Editing a minibinder against the phosphatase KdsC

A loop aspartate sets a negative charge among the largely helical surfaces of this site on KdsC, the 3-deoxy-D-manno-octulosonate 8-phosphate phosphatase of Pseudomonadota. A 68-residue minibinder faces it with its second and third helices. All structures and outcomes here come from computation, not from experiment.

Target sequence: MTTAQNRAAHIRLLVLDVDGVLTDGRIYYGNNGEELKAFNIKDGLGIKLLQGAGVSVAIITGRQSEIVARRARELGITEVIQGREDKRQALLELCQGSELTVQDCAYMGDDLPDLGAIIAAGLGMTVADGSAAVREAADWVSSLNGGCGAVREACEFILSARDEWSSVAAGYAL

Starting binder: RSALERLAERYAAVDARGPTPETHREAAQIKIEVKIAKLKAFYEGAGEEELQEFKELNDAVKLFLLRQ

This is the structural model for those sequences.
């Protein structure tokens, strides 16, 4: 197993940024103050499967959005931290409140605000279209872009490292 | 002495003491410093060999953090 696989086997919490990770990083504004986000449905199933295997999922985002709160509720994600640009500090606070250490966490981000959290986390993860600094610092880089299945790929990687992915996938063939 | 050599020596001293709450804290800090040093080296134009040495040190520290 690679070092990333060894770390992934011990992860108890996956922490996700939203924009550029669960989305493709585009911001959609309407002329009447509307905002939209587009999430990938395959990421949603990946998150549910990961939670079913006993790995918790949380969100830390620098923006504030009811759209994010709604998506989190749909997925059963109860730890949602919004309005925090200081991602490393927010990650540390989340771990303290959950009786975890930062080494128990995977953190997935895409840009400079995520860099400190990616470095500090037990498993630093990013997307194929993440910034150069983040791709260089991360332990794992997806082959898919943010909002295009990268989070699903991360979920499958963690489940595979735990020897749980093949049986989950085979169960769907029944 | 280079940043890589200094960090490697600090890790060796931590590793020799084995896993304890104190050495885990020290190793976690070393991991952060190694990643920062690697990123600085990358932007300063370090070659693949030097970046690989940073990666190997980082990997060793991360595996130490898995030990109980």
């Amino acid at each position: 197993m690679t070092t990333a696989q060894n770390r992934a086997a011990h992860i108890r919490l996956l922490v996700l940024d939203v924009d550029g990770v669960l989305t493709d990083g585009r911001i959609y504004y309407g002329n009447n103050g509307e905002e939209l986000k587009a999430f990938n449905i395959k990421d949603g199933l990946g998150i549910k499967l990961l939670q079913g295997a006993g790995v918790s999922v949380a969100i830390i985002t620098g923006r504030q959005s009811e759209i994010v709160a709604r998506r989190a509720r749909e997925l059963g994600i109860t730890e949602v931290i919004q309005g925090r640009e200081d991602k490393r500090q927010a990650l540390l606070e989340l771990c303290q409140g959950s009786e975890l250490t930062v080494q128990d966490c995977a953190y997935m981000g895409d840009d400079l605000p995520d860099l400190g959290a990616i470095i500090a986390a037990g498993l630093g993860m990013t997307v194929a279209d993440g910034s150069a600094a983040v791709r260089e610092a991360a332990d794992w880089v997806s082959s898919l872009n943010g909002g295009c299945g990268a989070v699903r790929e991360a979920c499958e990687f963690i489940l595979s490292a735990r020897d749980e992915w093949s049986s989950v996938a085979a169960g769907y063939a029944l | 002495r280079s940043a890589l050599e200094r960090l490697a020596e600090r890790y060796a001293a931590v590793d020799a003491r084995g896993p304890t709450p104190e050495t885990h804290r020290e190793a976690a800090q070393i991991k952060i410093e190694v990643k920062i040093a690697k990123l600085k080296a990358f932007y300063e134009g370090a070659g693949e060999e030097e970046l690989q040495e940073f990666k190997e040190l980082n990997d060793a520290v991360k595996l130490f953090l898995l030990r109980q």

Edits always refer to the binder. Each mutant is made from, and compared with, the current lead, which is at first the starting binder.

1. Problem: Is I32K+L65F expected to enhance or reduce affinity? Solution: Expected to reduce it. In the lead, I32 on helix 2 rests against target I119, and L65 on helix 3 against target Q103. The mutant cannot be placed reliably, so its contacts are unknown, though a charged lysine may suit a hydrophobic neighbour poorly.

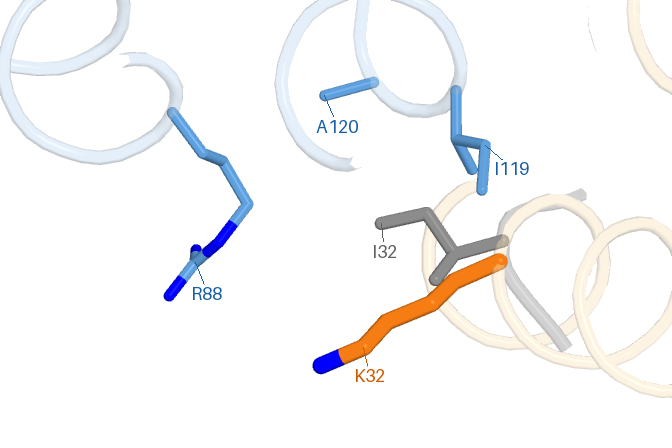
I32K near target R88, I119 and A120, with the old side chain gray, the new one orange and target residues blue. Here and below, any dashes link polar atoms that lie close in one sampled model; the description keeps to bonds found in a majority of the models.

2. Problem: Would you kindly say whether K35I+I36E is predicted to improve on the current lead? Solution: Yes, a large predicted improvement, and it becomes the lead. On helix 2, position 35 gives up a salt bridge to target D139 and a hydrogen bond to the A137 backbone, and packs against I119 and A137. Position 36 goes from grazing target I119 to grazing R88. Better packing and an acid near an arginine may both help, but their shares cannot be separated.

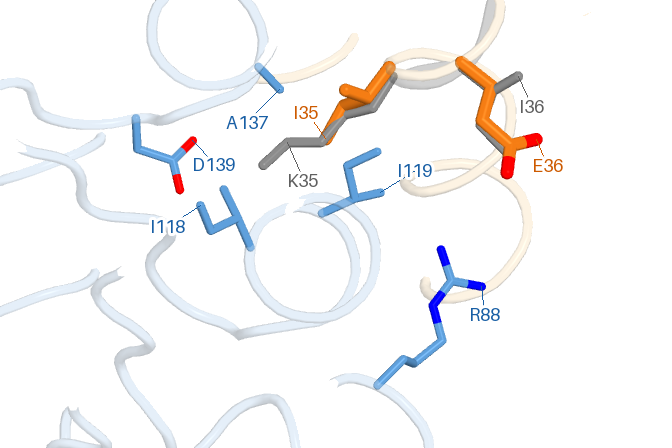
K35I+I36E with target R88, I119, A137 and D139.

3. Problem: In which direction does K31R+L63E push predicted binding? Solution: Sharply downward. The lead's K31, on helix 2, hydrogen-bonds to target Q103 and the backbone of A120 and A121, while L63, on helix 3, lies against target T3 and N6. No dependable model of the mutant complex emerges, so the cause stays open.

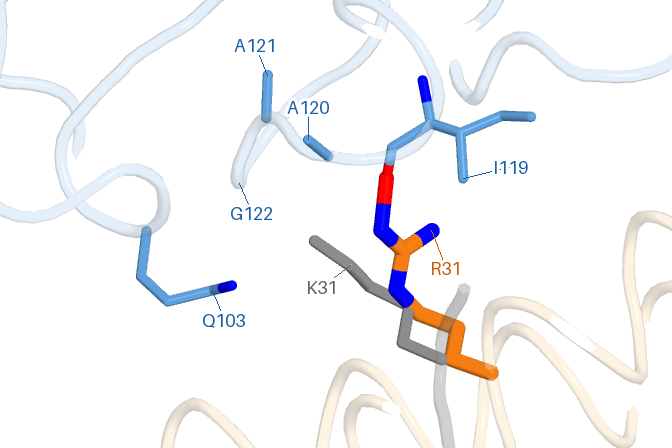
K31R with target Q103, A120 and A121.

4. Problem: True or false: I35M+K62E is predicted to boost affinity. Solution: False; predicted affinity falls steeply. M35 keeps the packing against target I119 and A137. On helix 3, K62 had paired with target D139, whereas E62 pairs with R7 but brings its negative charge close to D139. That repulsion is a plausible cost, and binder K31 and Y43 each lose a hydrogen bond too.

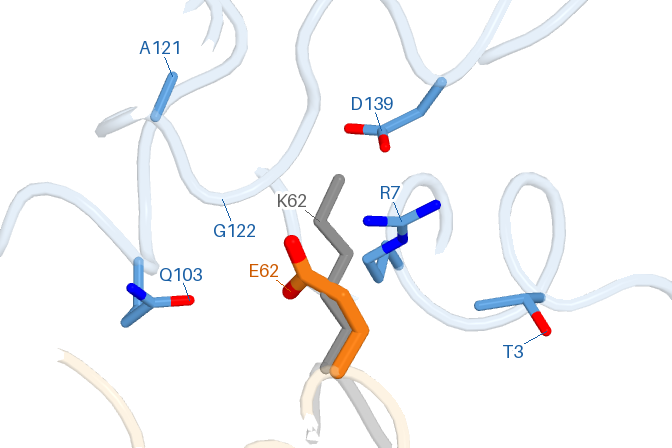
K62E with target R7 and D139.

5. Problem: Is E36L+Y43F predicted to be the better binder? Solution: No, predicted much worse. L36 brushes target I119 instead of R88. F43, on helix 2, still leans on target A133 but has no hydroxyl to bond with its backbone. Either lost polar group could matter.

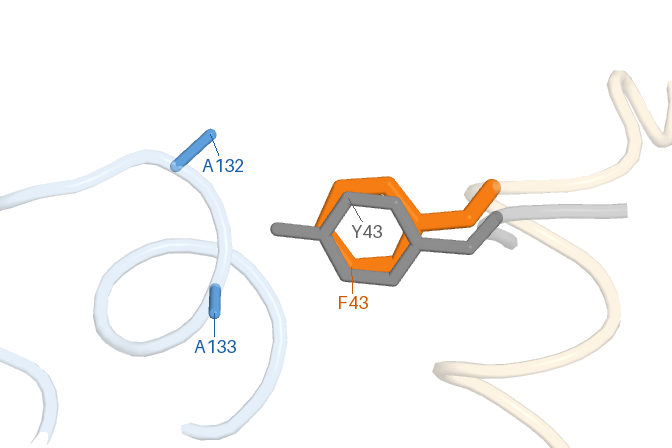
Y43F with target A132 and A133.

6. Problem: Good or bad for predicted binding: K62M+L63E? Solution: Good, by prediction, and this is the new lead. M62 gives up the salt bridge to target D139 but spreads across T3, R7 and D139. E63 keeps leucine's packing on target T3 and N6 and hydrogen-bonds to both, which seems to suit these polar partners. Binder N58 gains a hydrogen bond to target D139. Binder Y43 loses its bond to target A133, so that bond looks dispensable.

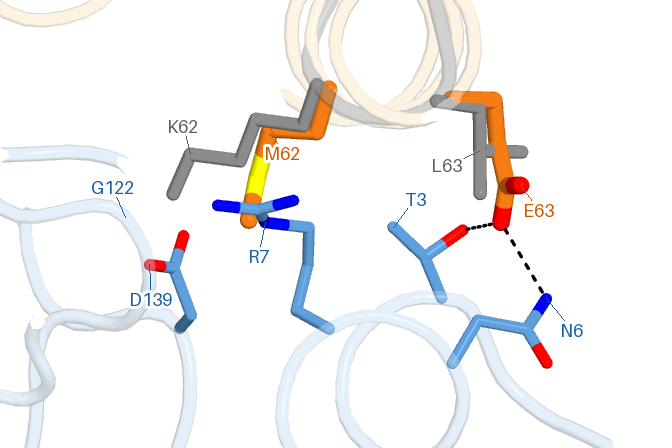
K62M+L63E with target T3, N6, R7 and D139.

7. Problem: Is K31P+E63K expected to enhance or reduce affinity? Solution: Expected to reduce it greatly. The lead's K31 bonds to the backbone of target I119 and A121, and its E63 to target T3 and N6. The mutant's placement is too uncertain to read. Proline cannot donate hydrogen bonds and tends to disrupt helices, and the charge reversal at 63 may add to the harm.

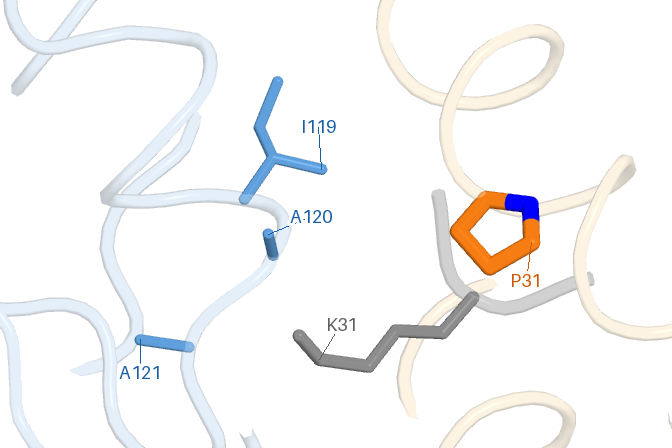
K31P with target I119, A120 and A121.

8. Problem: Is K31R+I35K predicted to improve on the current lead? Solution: Yes, a predicted improvement, and it takes over as lead. R31 shifts the backbone bonds from target I119 and A121 to A121 and G122, and adds a salt bridge to D139. K35 still packs on target I119 and regains its links to D139 and the A137 backbone. Two positive charges now meet the aspartate, a likely source of the gain. K31R and L63E, which fared badly in mutant 3, are both present, so their effect appears to depend on the surrounding residues.

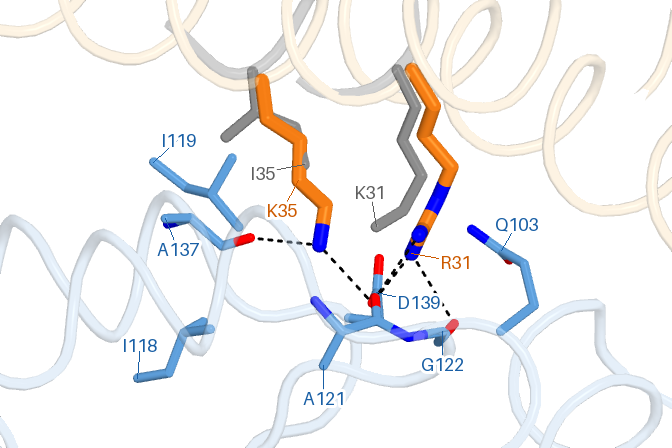
K31R+I35K with target I119, A121, G122, A137 and D139.

9. Problem: In which direction does R31S+L66T push predicted binding? Solution: Far downward. Serine seems too short to replace the arginine's bonds to target A121, G122 and D139, and holds no lasting contact. On helix 3, L66 had covered target N6, R7 and H10, but the smaller T66 meets only H10.

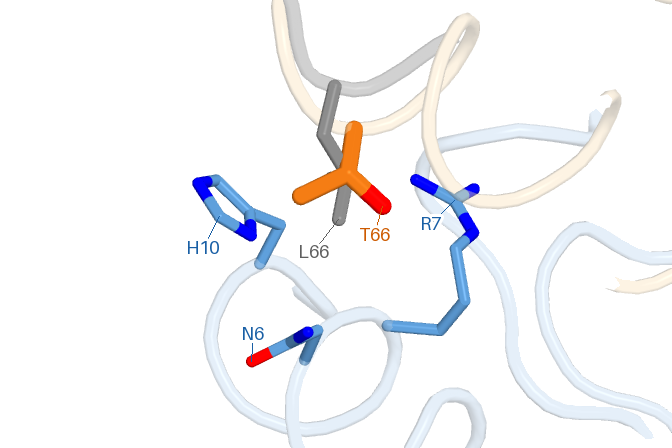
L66T with target N6, R7 and H10.

10. Problem: True or false: R31V+L39F is predicted to boost affinity. Solution: False; predicted affinity drops heavily. V31 merely skims target Q103, with no salt bridge or backbone bonds. F39, on helix 2, meets target L115 and A133 as leucine did. Binder I32, K35 and K38 also lose contacts. The missing arginine is a suspect, but so is the bulkier ring.

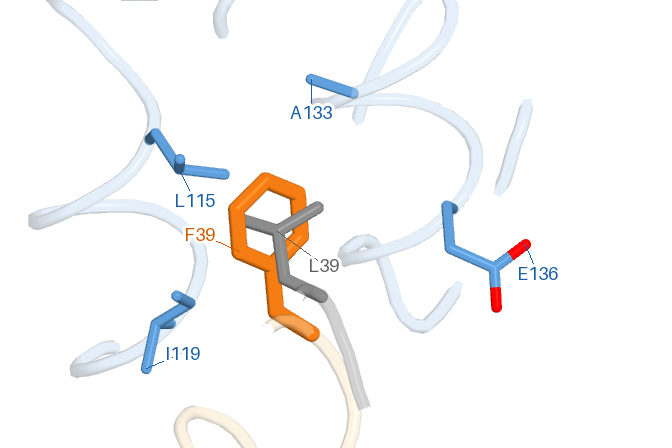
L39F with target L115, I119, A133 and E136.

11. Problem: Is R31S+E36Q predicted to be the better binder? Solution: No, predicted worse. S31 again finds no stable partner. In this lead, E36 forms a salt bridge with target R88 and packs on I119, while neutral Q36 only grazes them. The decline is milder than in mutant 9, which shares R31S, hinting that L66T costs more than E36Q.

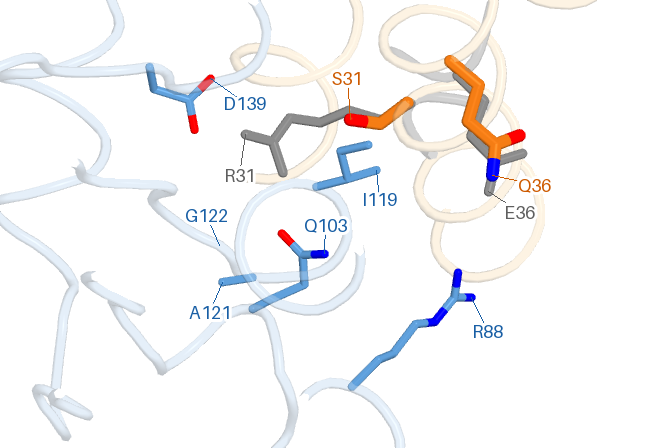
R31S+E36Q with target R88, I119, A121, G122 and D139.

12. Problem: Good or bad for predicted binding: R31H+F42D? Solution: Very bad, by prediction. H31 touches target G122 without the arginine's hydrogen bonds or salt bridge. On helix 2, F42 had covered target A132 and E136; D42 leaves A132 and sets one acid beside another. Lost packing and repulsion probably compound the loss at 31.

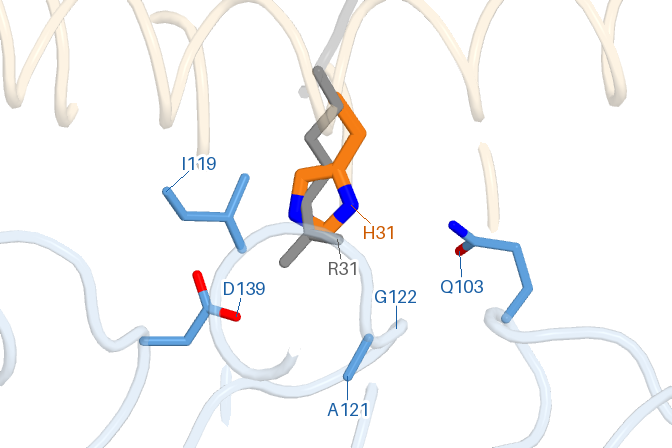
R31H with target A121, G122 and D139.

13. Problem: Is R31K+K38Q expected to enhance or reduce affinity? Solution: Expected to do neither, so the lead stays. K31 lacks the bridge to target D139 but bonds to the backbone of I119, A120 and A121. Q38, on helix 2, keeps a backbone bond to target E136 and replaces the salt bridge with a hydrogen bond. New salt bridges, from binder K55 to target E136 and binder D59 to target R7, may compensate.

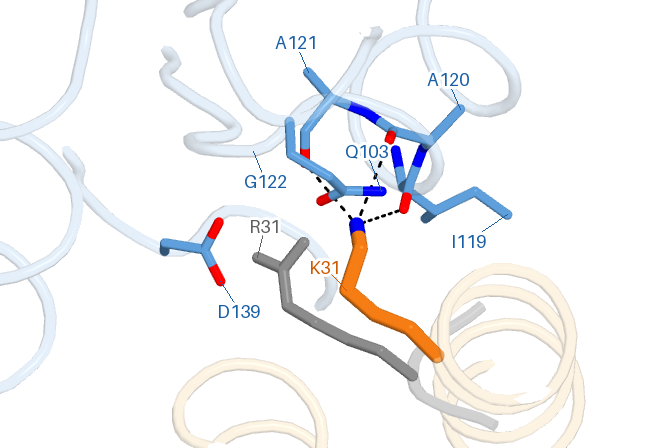
R31K with target I119, A120, A121 and D139.

14. Problem: Is M62L+L65M predicted to improve on the current lead? Solution: No, a large predicted step backward. L62 keeps target T3 and R7 but loses D139, while position 65 goes from light contact to packing on target Q103. Binder N58 and E63 each lose a hydrogen bond. Branched leucine may fit this spot less well than flexible methionine, though neither edit is tested alone.

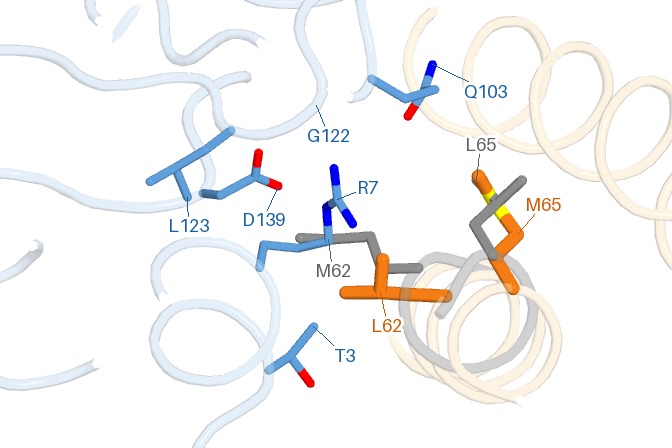
M62L+L65M with target T3, R7, Q103 and D139.

15. Problem: In which direction does K35R+L65D push predicted binding? Solution: Nowhere; the prediction stays about level, and the lead is kept. R35 retains contact with target I119 and the bridge to D139, moving its backbone bonding from A137 to I119, A121 and G122. D65 gains a salt bridge to target R7. Binder R31 loses its bridge to target D139, and I32 its packing, so gains and losses may cancel.

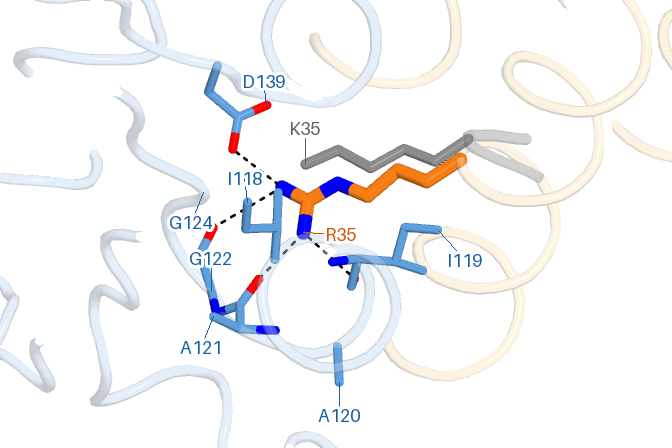
K35R with target I119, A121, G122 and D139.

16. Problem: True or false: E36A+E63Y is predicted to boost affinity. Solution: False; predicted affinity is far lower. A36 loses both target R88 and I119. Y63 packs on target T3 and N6 but hydrogen-bonds only to N6. Each glutamate appears to supply polar contacts that its replacement cannot match.

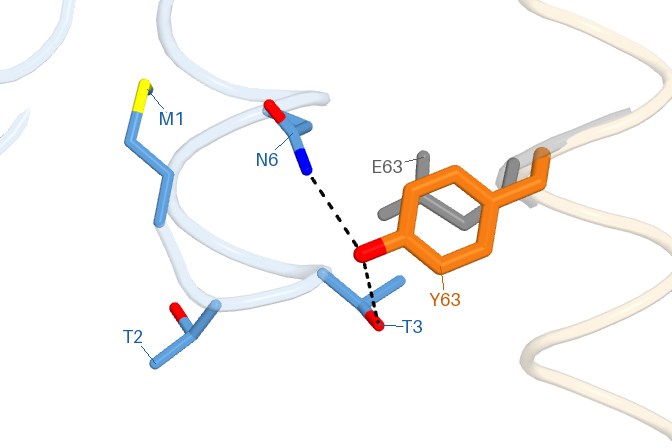
E63Y with target T3 and N6.

17. Problem: Is E63R+L65R predicted to be the better binder? Solution: No, predicted far worse. R63 keeps a hydrogen bond to target T3 but loses N6, and R65 settles against target Q103. These small contact changes hardly explain so large a drop; added positive charge near target R7 may contribute.

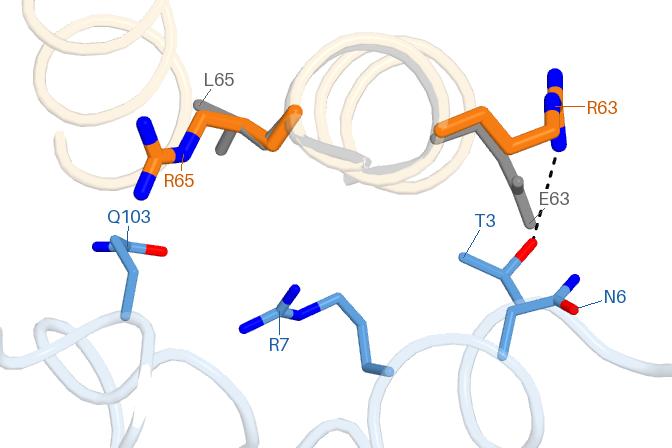
E63R+L65R with target T3, N6, R7 and Q103.

18. Problem: Good or bad for predicted binding: K38M+M62Q? Solution: Bad, by prediction. M38 cannot keep lysine's salt bridge or backbone bond to target E136, and only brushes E136 and A137. Q62 stays on target T3 and bonds to the G122 backbone but leaves R7 and D139. Binder R31 also loses its salt bridge, so several losses may add up.

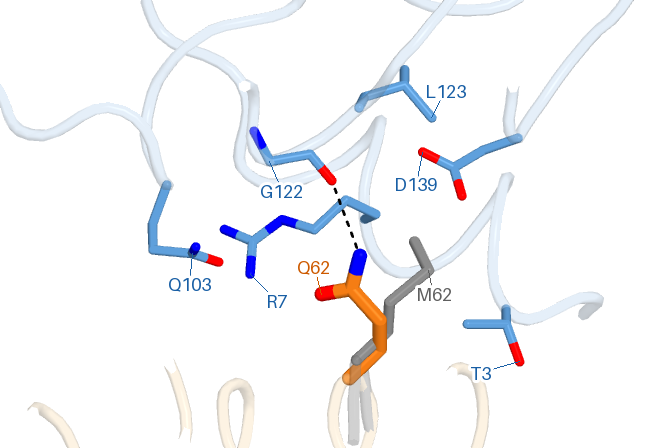
M62Q with target T3, R7, G122 and D139.

The best design overall is mutant 8, which carries K31R+I36E+K62M+L63E, with lysine restored at 35. Its interface is modelled with confidence, and it is predicted to bind far better than the start.

Final binder: RSALERLAERYAAVDARGPTPETHREAAQIRIEVKEAKLKAFYEGAGEEELQEFKELNDAVMEFLLRQ

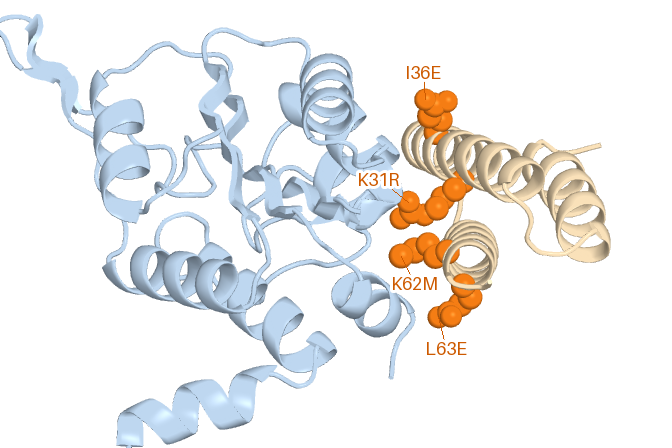
The final complex, with the target pale blue, the binder pale orange and side chains that differ from the start as orange spheres.

What does this target want? On binder helix 2, the predictions favor long, positive side chains at 31 and 35, which reach target D139 and the backbone around A121 and A137. Arginine at 31 with lysine at 35 leads, though either position accepts the other residue in a comparable mutant. They also favor glutamate at 36 for target R88, and a hydrogen-bond donor at 38 for target E136. The best design keeps binder I32, L39, F42 and Y43 over target I119, L115, A132 and A133.

On binder helix 3, the predictions favor methionine at 62 across target T3, R7 and D139, glutamate at 63 for target T3 and N6, and leucine at 66 over target N6, R7 and H10. They disfavor short side chains or proline at 31, loss of the acid at 36 or 63, and acids at 42 or 62, beside target E136 and D139. Since every mutant pairs two edits, each single-position preference remains an inference.